Biochemist: The target is a dinitrogenase iron-molybdenum cofactor biosynthesis domain-containing protein from Nautiliaceae: MKIAFPTNNKKTIAQHIGLSKGFLIVDTDTNEKIYLENPVMKEVQEKHIKLNGDCGEHGLGTGRVVPPMLKEAGVDAFVGREFGEGMLGNLEYVGIKTIVTDETDIDSFIKNFKI

The starting nanobody, numbered sequentially, is: QVQLVESGGGSVQAGGSLRLSCAASGQTFSINAMGWFRQAPGKEREGVAALNSFPDKTYYADSVKGRFTVSLDNAKNTVYLQMNSLKPEDTALYYCAALWGILGSVSGRKLRLYWGQGTQVTVSA

Folding the sequences together gives this model.
Amino acid sequence: MKIAFPTNNKKTIAQHIGLSKGFLIVDTDTNEKIYLENPVMKEVQEKHIKLNGDCGEHGLGTGRVVPPMLKEAGVDAFVGREFGEGMLGNLEYVGIKTIVTDETDIDSFIKNFKI
Amino acid sequence: QVQLVESGGGSVQAGGSLRLSCAASGQTFSINAMGWFRQAPGKEREGVAALNSFPDKTYYADSVKGRFTVSLDNAKNTVYLQMNSLKPEDTALYYCAALWGILGSVSGRKLRLYWGQGTQVTVSA
Repeated sequence: MKIAFPTNNKKTIAQHIGLSKGFLIVDTDTNEKIYLENPVMKEVQEKHIKLNGDCGEHGLGTGRVVPPMLKEAGVDAFVGREFGEGMLGNLEYVGIKTIVTDETDIDSFIKNFKI
Repeated sequence: QVQLVESGGGSVQAGGSLRLSCAASGQTFSINAMGWFRQAPGKEREGVAALNSFPDKTYYADSVKGRFTVSLDNAKNTVYLQMNSLKPEDTALYYCAALWGILGSVSGRKLRLYWGQGTQVTVSA
């Protein structure tokens, strides 16, 4: 099972799931980890975009870009602290399960994760 | 390929109105997401208004809420920004950004974010 986490540091779950620097993908069967850079954040850096809440994020298509990227990478579940309505719907559309957690540490979440 | 062409910019006195257009060409798929952004000299580019085509919802920066309205004409593949009660602080280069293509991949040929060259809006006191 491949589980994705939004992260700014590869260790903790980012608060903003669509605007994290990248995504850590953990295969729970093999314990292999893959890191994918967030293409939306590449646009933010290249265009010097001020992150000003929902308007900038939706205008960059974050909720449309991230779910298909994770599906192409073979992600089965995406773990976050909260999900926006559009992001949630687009994840479900591509068949990615969403998991809401209060846990902040990725390794702690994986150790405590139960099928 | 998709080209975005902004138009409707210009000079106006404070309190006036302008309507910006962003026309898309060379593509038959509908707009998946769109945003109007602006950049004043020496400042970061910021989101002004955004429209998602699914779910069909609009978003606005707090500084323009109630004064600006974003809309879509699907028949013309054109997105508009109606700007009312303009202020000198609205002076900026206005950019249209749109996400076009087929859902299911972020590969460069299937889903891309496109930017126009920008249209200048100048609001005199």

Structural biologist: All structures and binding changes here are predictions, not measurements.

Biochemist: The first candidate changes the binder's N to Y at position 32 and N to S at 52. N32 grazes target R64, and N52 hydrogen-bonds to target H58. What does this do to the predicted strength of the complex?

Structural biologist: Weakens it greatly, in the prediction. No reliable pose emerges, though losing the H58 bond may contribute.

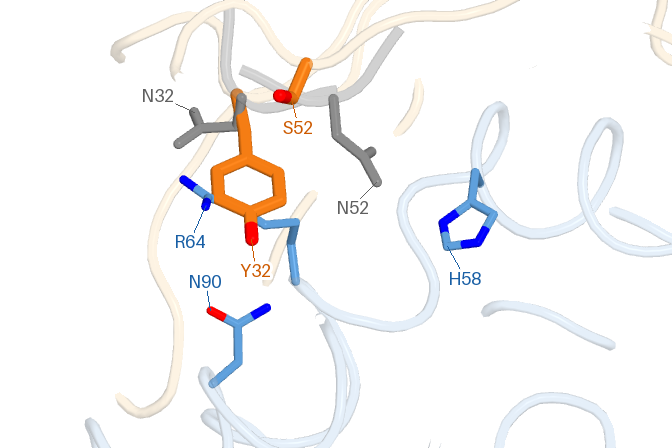
N to Y at 32 and N to S at 52 overlaid on the earlier pose, with old side chains gray, new ones orange, and target H58, R64 and N90 blue. Only one of the repeated predictions is pictured each time, with dashes for its possible hydrogen bonds; the text counts only contacts that most of the models share.

Biochemist: Is the nanobody predicted to bind better with S to T at 53, L to P at 111 and L to Y at 113? S53 has no steady contact, L111 brushes target R64 and P68, and L113 rests against target E43 and L60.

Structural biologist: No, computed binding is far worse. Without a dependable pose, I can't single out a cause.

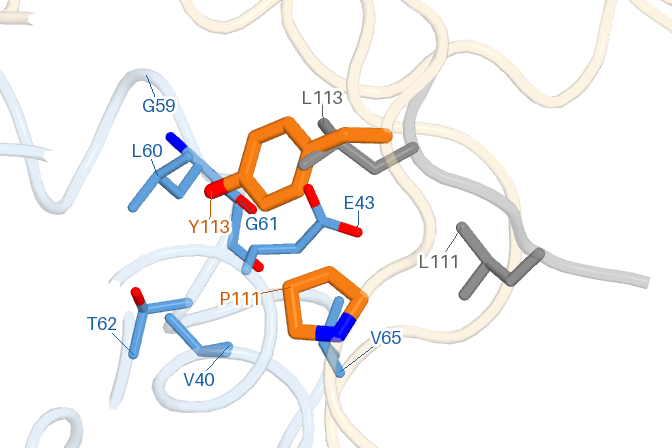
L to Y at 113 and L to P at 111, overlaid near target E43, L60 and V65.

Biochemist: Take S to T at 53 and L to P at 111 with F to R at 54, where F54 makes a backbone hydrogen bond to target R64. Good idea or bad?

Structural biologist: Good idea: predicted affinity rises, and this becomes the working design. T53 now makes a backbone bond to R64, which R54 only grazes, and P111 meets target P68. Nonpolar contact between the proline rings may help, but no replacement is isolated.

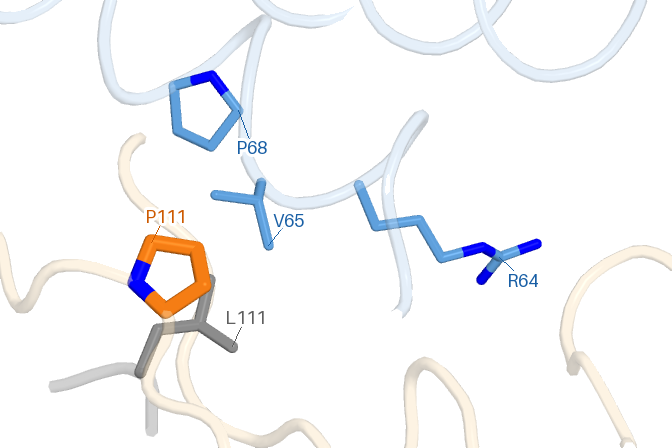
L to P at 111, with target R64, V65 and P68.

Biochemist: What do L to V at 99, I to W at 102 and L to Y at 113 do to the complex? L99 touches target G61, R64 and V65, I102 has no steady partner, and L113 touches target E43 and L60.

Structural biologist: They're predicted to strengthen it, and all carry forward. V99 shifts to target L60, and W102 reaches target P68. Y113 keeps leucine's contacts and hydrogen-bonds to L60's backbone. The larger rings and added bond plausibly outweigh what goes: T53's bond to target R64, and the contacts of binder R45 and Y59 with target K47 and C55, respectively. Y113 also appears in an earlier losing candidate, so context seems to matter.

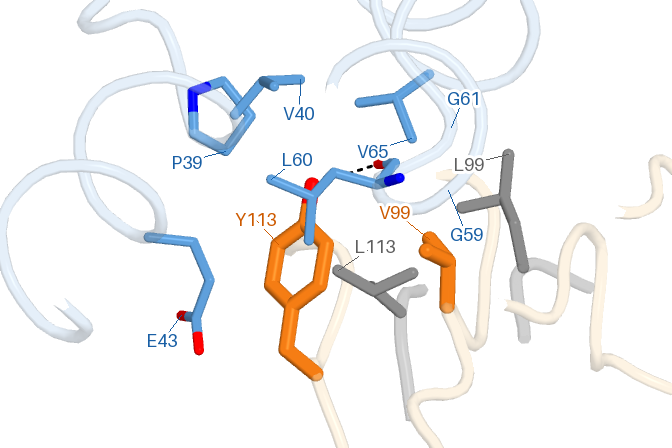
L to Y at 113 and L to V at 99, with target E43, L60 and G61.

Biochemist: Is predicted binding better with A to Y at 33, Y to H at 59 and Y to V at 113? A33 skims target H58 and G61, Y59 leans on H58, and Y113 holds target E43 and L60.

Structural biologist: No, it's computed to be much worse, with no trustworthy pose. Valine cannot replace tyrosine's ring or hydroxyl, and Y33 may crowd the interface.

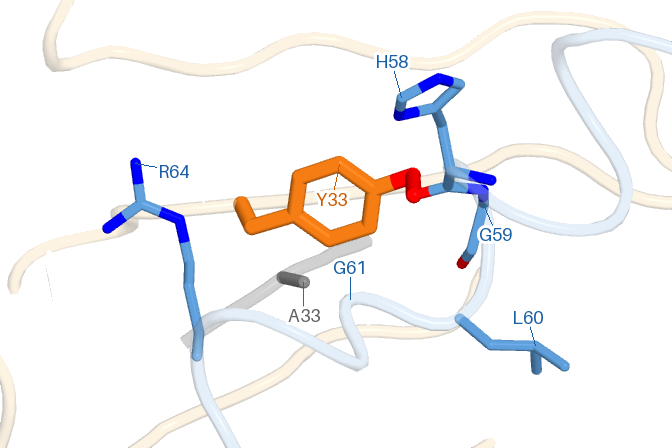
A to Y at 33, with target H58, G61 and R64.

Biochemist: L to G at 103 and G to P at 104, where neither steadily touches the target: good idea or bad?

Structural biologist: Bad idea; predicted binding drops sharply and the pose is uncertain. Contacts don't explain it, though moving glycine and adding proline could reshape CDR3.

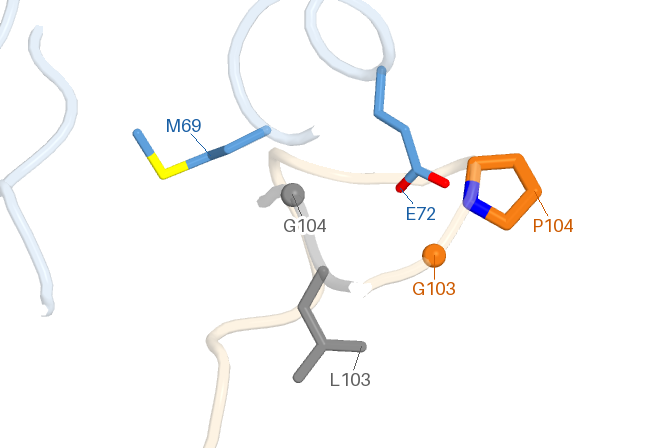
L to G at 103 and G to P at 104, overlaid near target M69 and E72.

Biochemist: How do N to W at 32, R to D at 54 and W to I at 102 affect the complex? N32 grazes target R64, R54 now has a backbone bond to it, and W102 covers target P68.

Structural biologist: They're predicted to weaken it severely, leaving no clear pose. Aspartate might seem suited to R64, but any attraction apparently can't rescue this combination, which also removes the ring against P68.

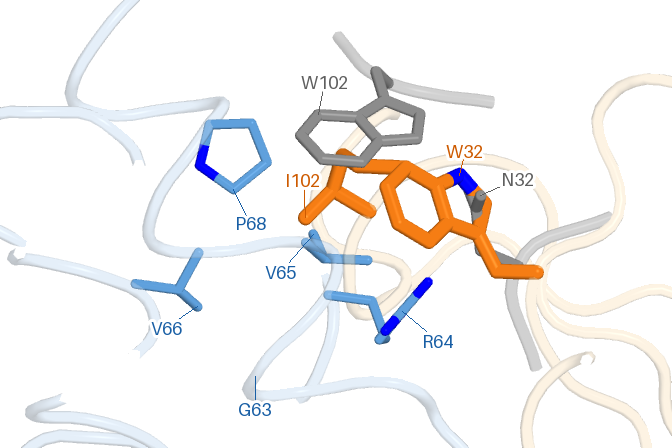
N to W at 32 and W to I at 102, overlaid near target R64, V65 and P68.

Biochemist: Is the nanobody expected to bind better with T to L at 53, V to G at 99 and G to P at 104? Only V99 has a steady partner, target L60.

Structural biologist: No, predicted binding is far worse. The placement is unresolved, but glycine presumably gives up the hydrophobic contact with L60, and proline may distort the loop.

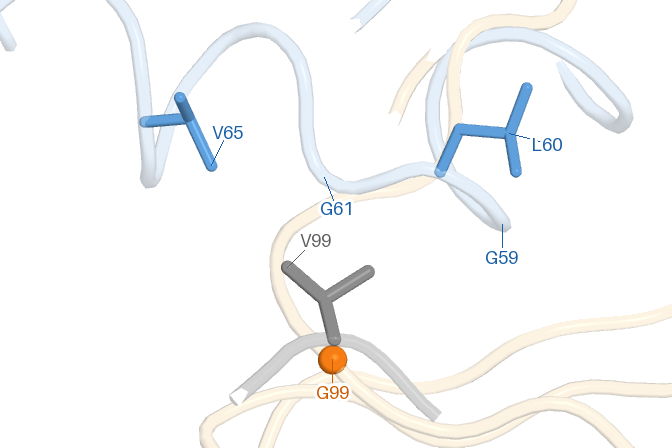
V to G at 99, overlaid near target L60, G61 and V65.

Biochemist: Consider A to I at 50, N to G at 52 and R to Q at 54. A50 touches target H58, while N52 lies against target R64 and R54 bonds to it. Good idea or bad?

Structural biologist: Bad idea; computed binding falls steeply, without a convincing pose. Isoleucine may be too bulky beside H58, and glycine may loosen CDR2.

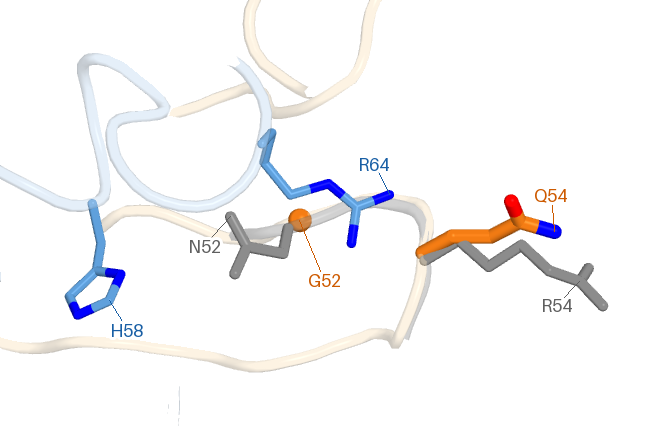
R to Q at 54 and N to G at 52, overlaid near target H58 and R64.

Biochemist: What happens to the complex with N to L at 32, R to F at 54 and V to P at 106? N32 brushes target R64, R54 bonds to it, and V106 skims target E72.

Structural biologist: It's predicted to weaken greatly, and no pose is reliable. Two hydrophobic replacements may suit charged R64 poorly, or proline may strain CDR3.

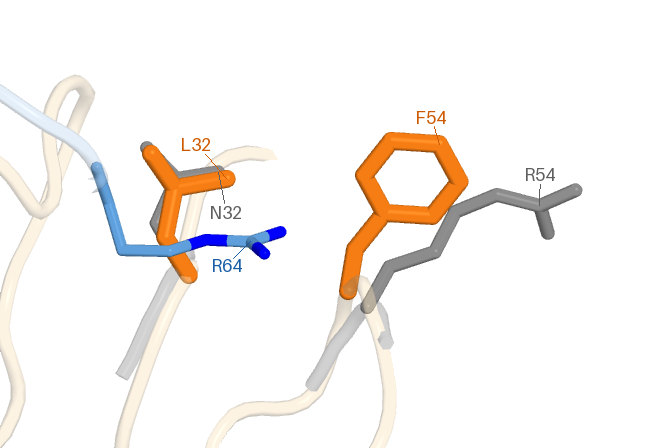
R to F at 54 and N to L at 32, overlaid near target R64.

Biochemist: Is computed binding better with V to F at 99 and Y to D at 113? Both old residues touch target L60; Y113 also bonds to its backbone and contacts target E43.

Structural biologist: No, modelled binding is far worse, with the pose in doubt. Aspartate likely repels E43 while sacrificing the ring's packing, and phenylalanine may overfill position 99.

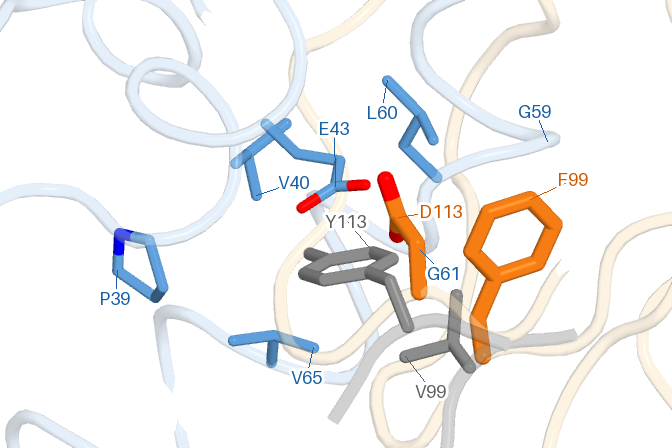
Y to D at 113 and V to F at 99, overlaid near target E43 and L60.

Biochemist: Now G to S at 35, Y to F at 59 and S to R at 105. G35 grazes target G59, Y59 meets target H58, and S105 lacks a steady contact. Good idea or bad?

Structural biologist: Neither, really. Predicted binding holds about steady, so the working design stays. S35 nestles against G59 and bonds to its backbone, perhaps offset by binder W115 losing target L60. F59 still meets H58, suggesting the hydroxyl is dispensable, and R105 finds no steady partner.

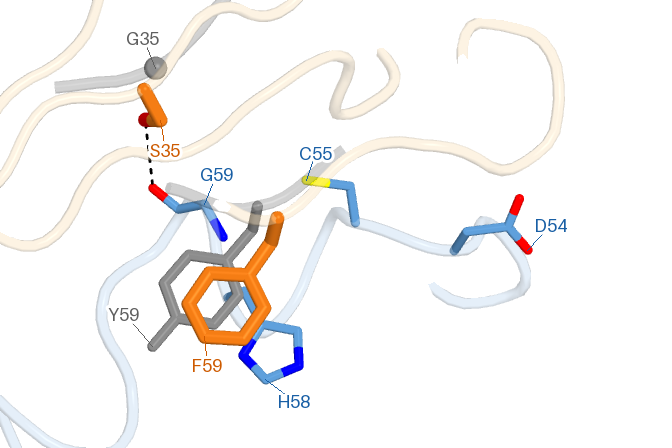
Y to F at 59 and G to S at 35, with target H58 and G59.

Biochemist: What do N to T at 32 and P to Y at 55 do to the complex? Both old residues lightly touch target R64.

Structural biologist: Weaken it greatly, by prediction, with no settled pose. Such light contacts explain little, but proline may be shaping CDR2.

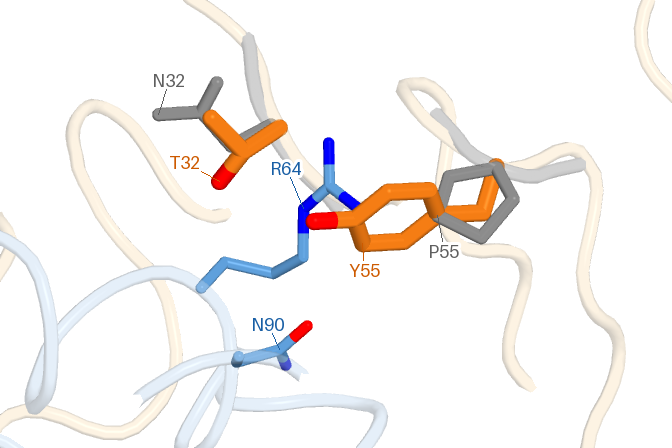
P to Y at 55 and N to T at 32, overlaid near target R64 and N90.

Biochemist: Is the nanobody predicted to bind better with N to S at 52, R to K at 54 and V to A at 106? N52 and R54 engage target R64, and V106 brushes target E72.

Structural biologist: No, it's computed to be much worse and can't be placed reliably. Lysine stays positive, so preserving that charge seems insufficient in this combination.

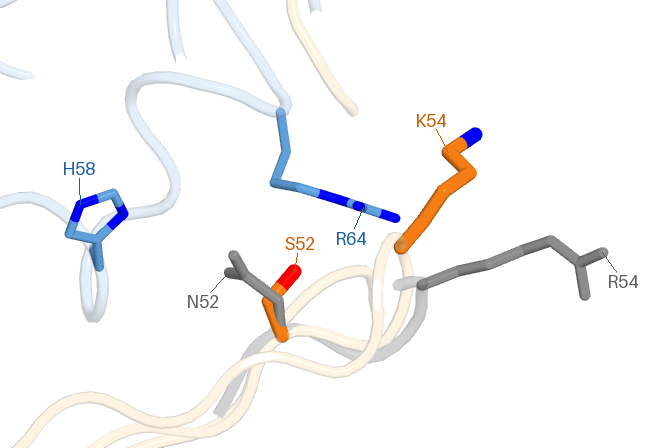
R to K at 54 and N to S at 52, overlaid near target H58 and R64.

Biochemist: P to W at 55 and Y to Q at 59, where P55 skims target R64 and Y59 rests on target H58: good idea or bad?

Structural biologist: Bad idea; expected binding plunges, and the pose is unclear. Losing either proline's rigidity or the aromatic ring against H58 could be responsible.

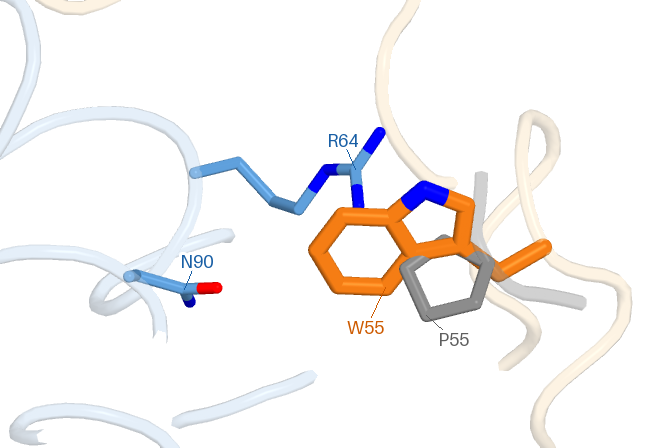
P to W at 55, overlaid near target R64 and N90.

Biochemist: How do N to W at 32 and W to R at 100 affect the complex? N32 grazes target R64, and W100 has no steady contact.

Structural biologist: They strengthen it in the prediction, and both join the working design. W32 spreads across target R64, V65 and P68, while R100 has no steady partner. T53 hydrogen-bonds to R64, R54 lies against R64 and moves its backbone bond to target N90, and V99 leaves target L60. The broad indole plausibly covers surface that asparagine cannot. Still, R100 may contribute, and W32 also appears in the losing candidate with D54 and I102.

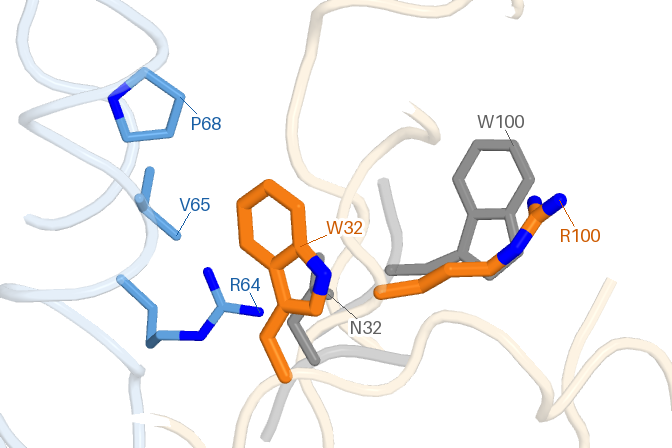
N to W at 32 and W to R at 100, with target R64, V65 and P68.

Biochemist: Is predicted binding better with R to F at 54, P to L at 111 and Y to D at 113? R54 touches target R64 and Y93 and bonds to target N90. P111 now meets target P39 and V65, and Y113 holds target E43 and L60.

Structural biologist: No, computed binding is far worse, without a credible pose. Phenylalanine removes a like charge beside R64, but its side chain cannot hydrogen-bond to N90, and aspartate probably repels E43.

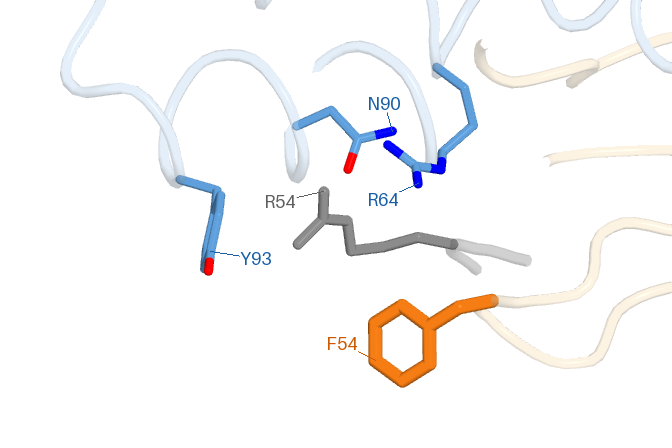
R to F at 54, overlaid near target R64, N90 and Y93.

Biochemist: Take R to W at 54, W to Q at 102 and P to Q at 111. R54 and P111 have those same partners, and W102 covers target P68 and M69. Good idea or bad?

Structural biologist: Bad idea; predicted binding drops heavily, leaving the placement uncertain. Polar glutamines probably suit those nonpolar patches poorly, and tryptophan may disrupt the N90 bonds.

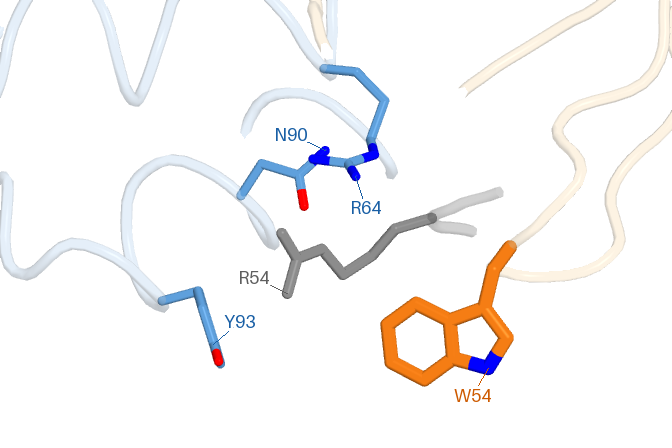
R to W at 54, overlaid near target R64, N90 and Y93.

Biochemist: Which design is best overall?

Structural biologist: The one carrying W32, T53, R54, V99, R100, W102, P111 and Y113. It has a confidently modelled interface and is predicted to bind far better than the start: QVQLVESGGGSVQAGGSLRLSCAASGQTFSIWAMGWFRQAPGKEREGVAALNTRPDKTYYADSVKGRFTVSLDNAKNTVYLQMNSLKPEDTALYYCAAVRGWLGSVSGRKPRYYWGQGTQVTVSA

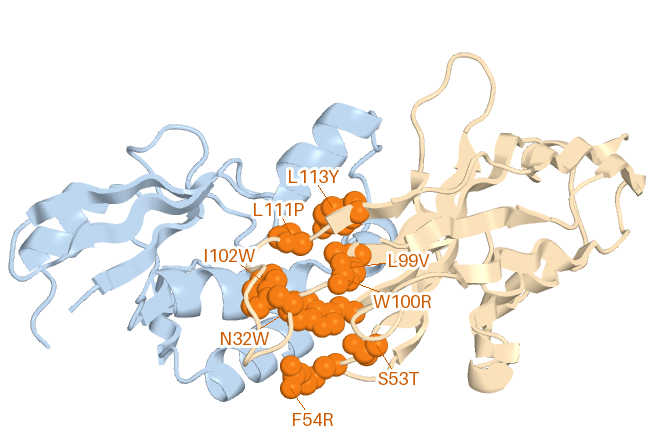
The final complex, with the target pale blue, the binder pale orange and the replaced side chains as orange spheres.

Biochemist: What does this target want from a binder?

Structural biologist: The predictions favor rings against its helices: binder W32 on target R64, V65 and P68, W102 on P68 and M69, and P111 on P39 and V65. Binder Y113 combines packing on target E43 and L60 with a bond to L60's backbone, and either tyrosine or phenylalanine at 59 seems to suit target H58.

They also favor polar partners, with binder T53 bonding to target R64, R54 bonding to N90 despite the nearby positive charge, and R109 forming a salt bridge with E72. The framework contributes too: aromatic F37 and W115 cover target I49 and L60, and R45 pairs backbones with target H48 and K50.

The predictions disfavor combinations that put aspartate at 113, strip those aromatic rings, replace R54 or P55, or add proline at 104 or 106. Because the replacements come in groups, each single-position preference remains an inference.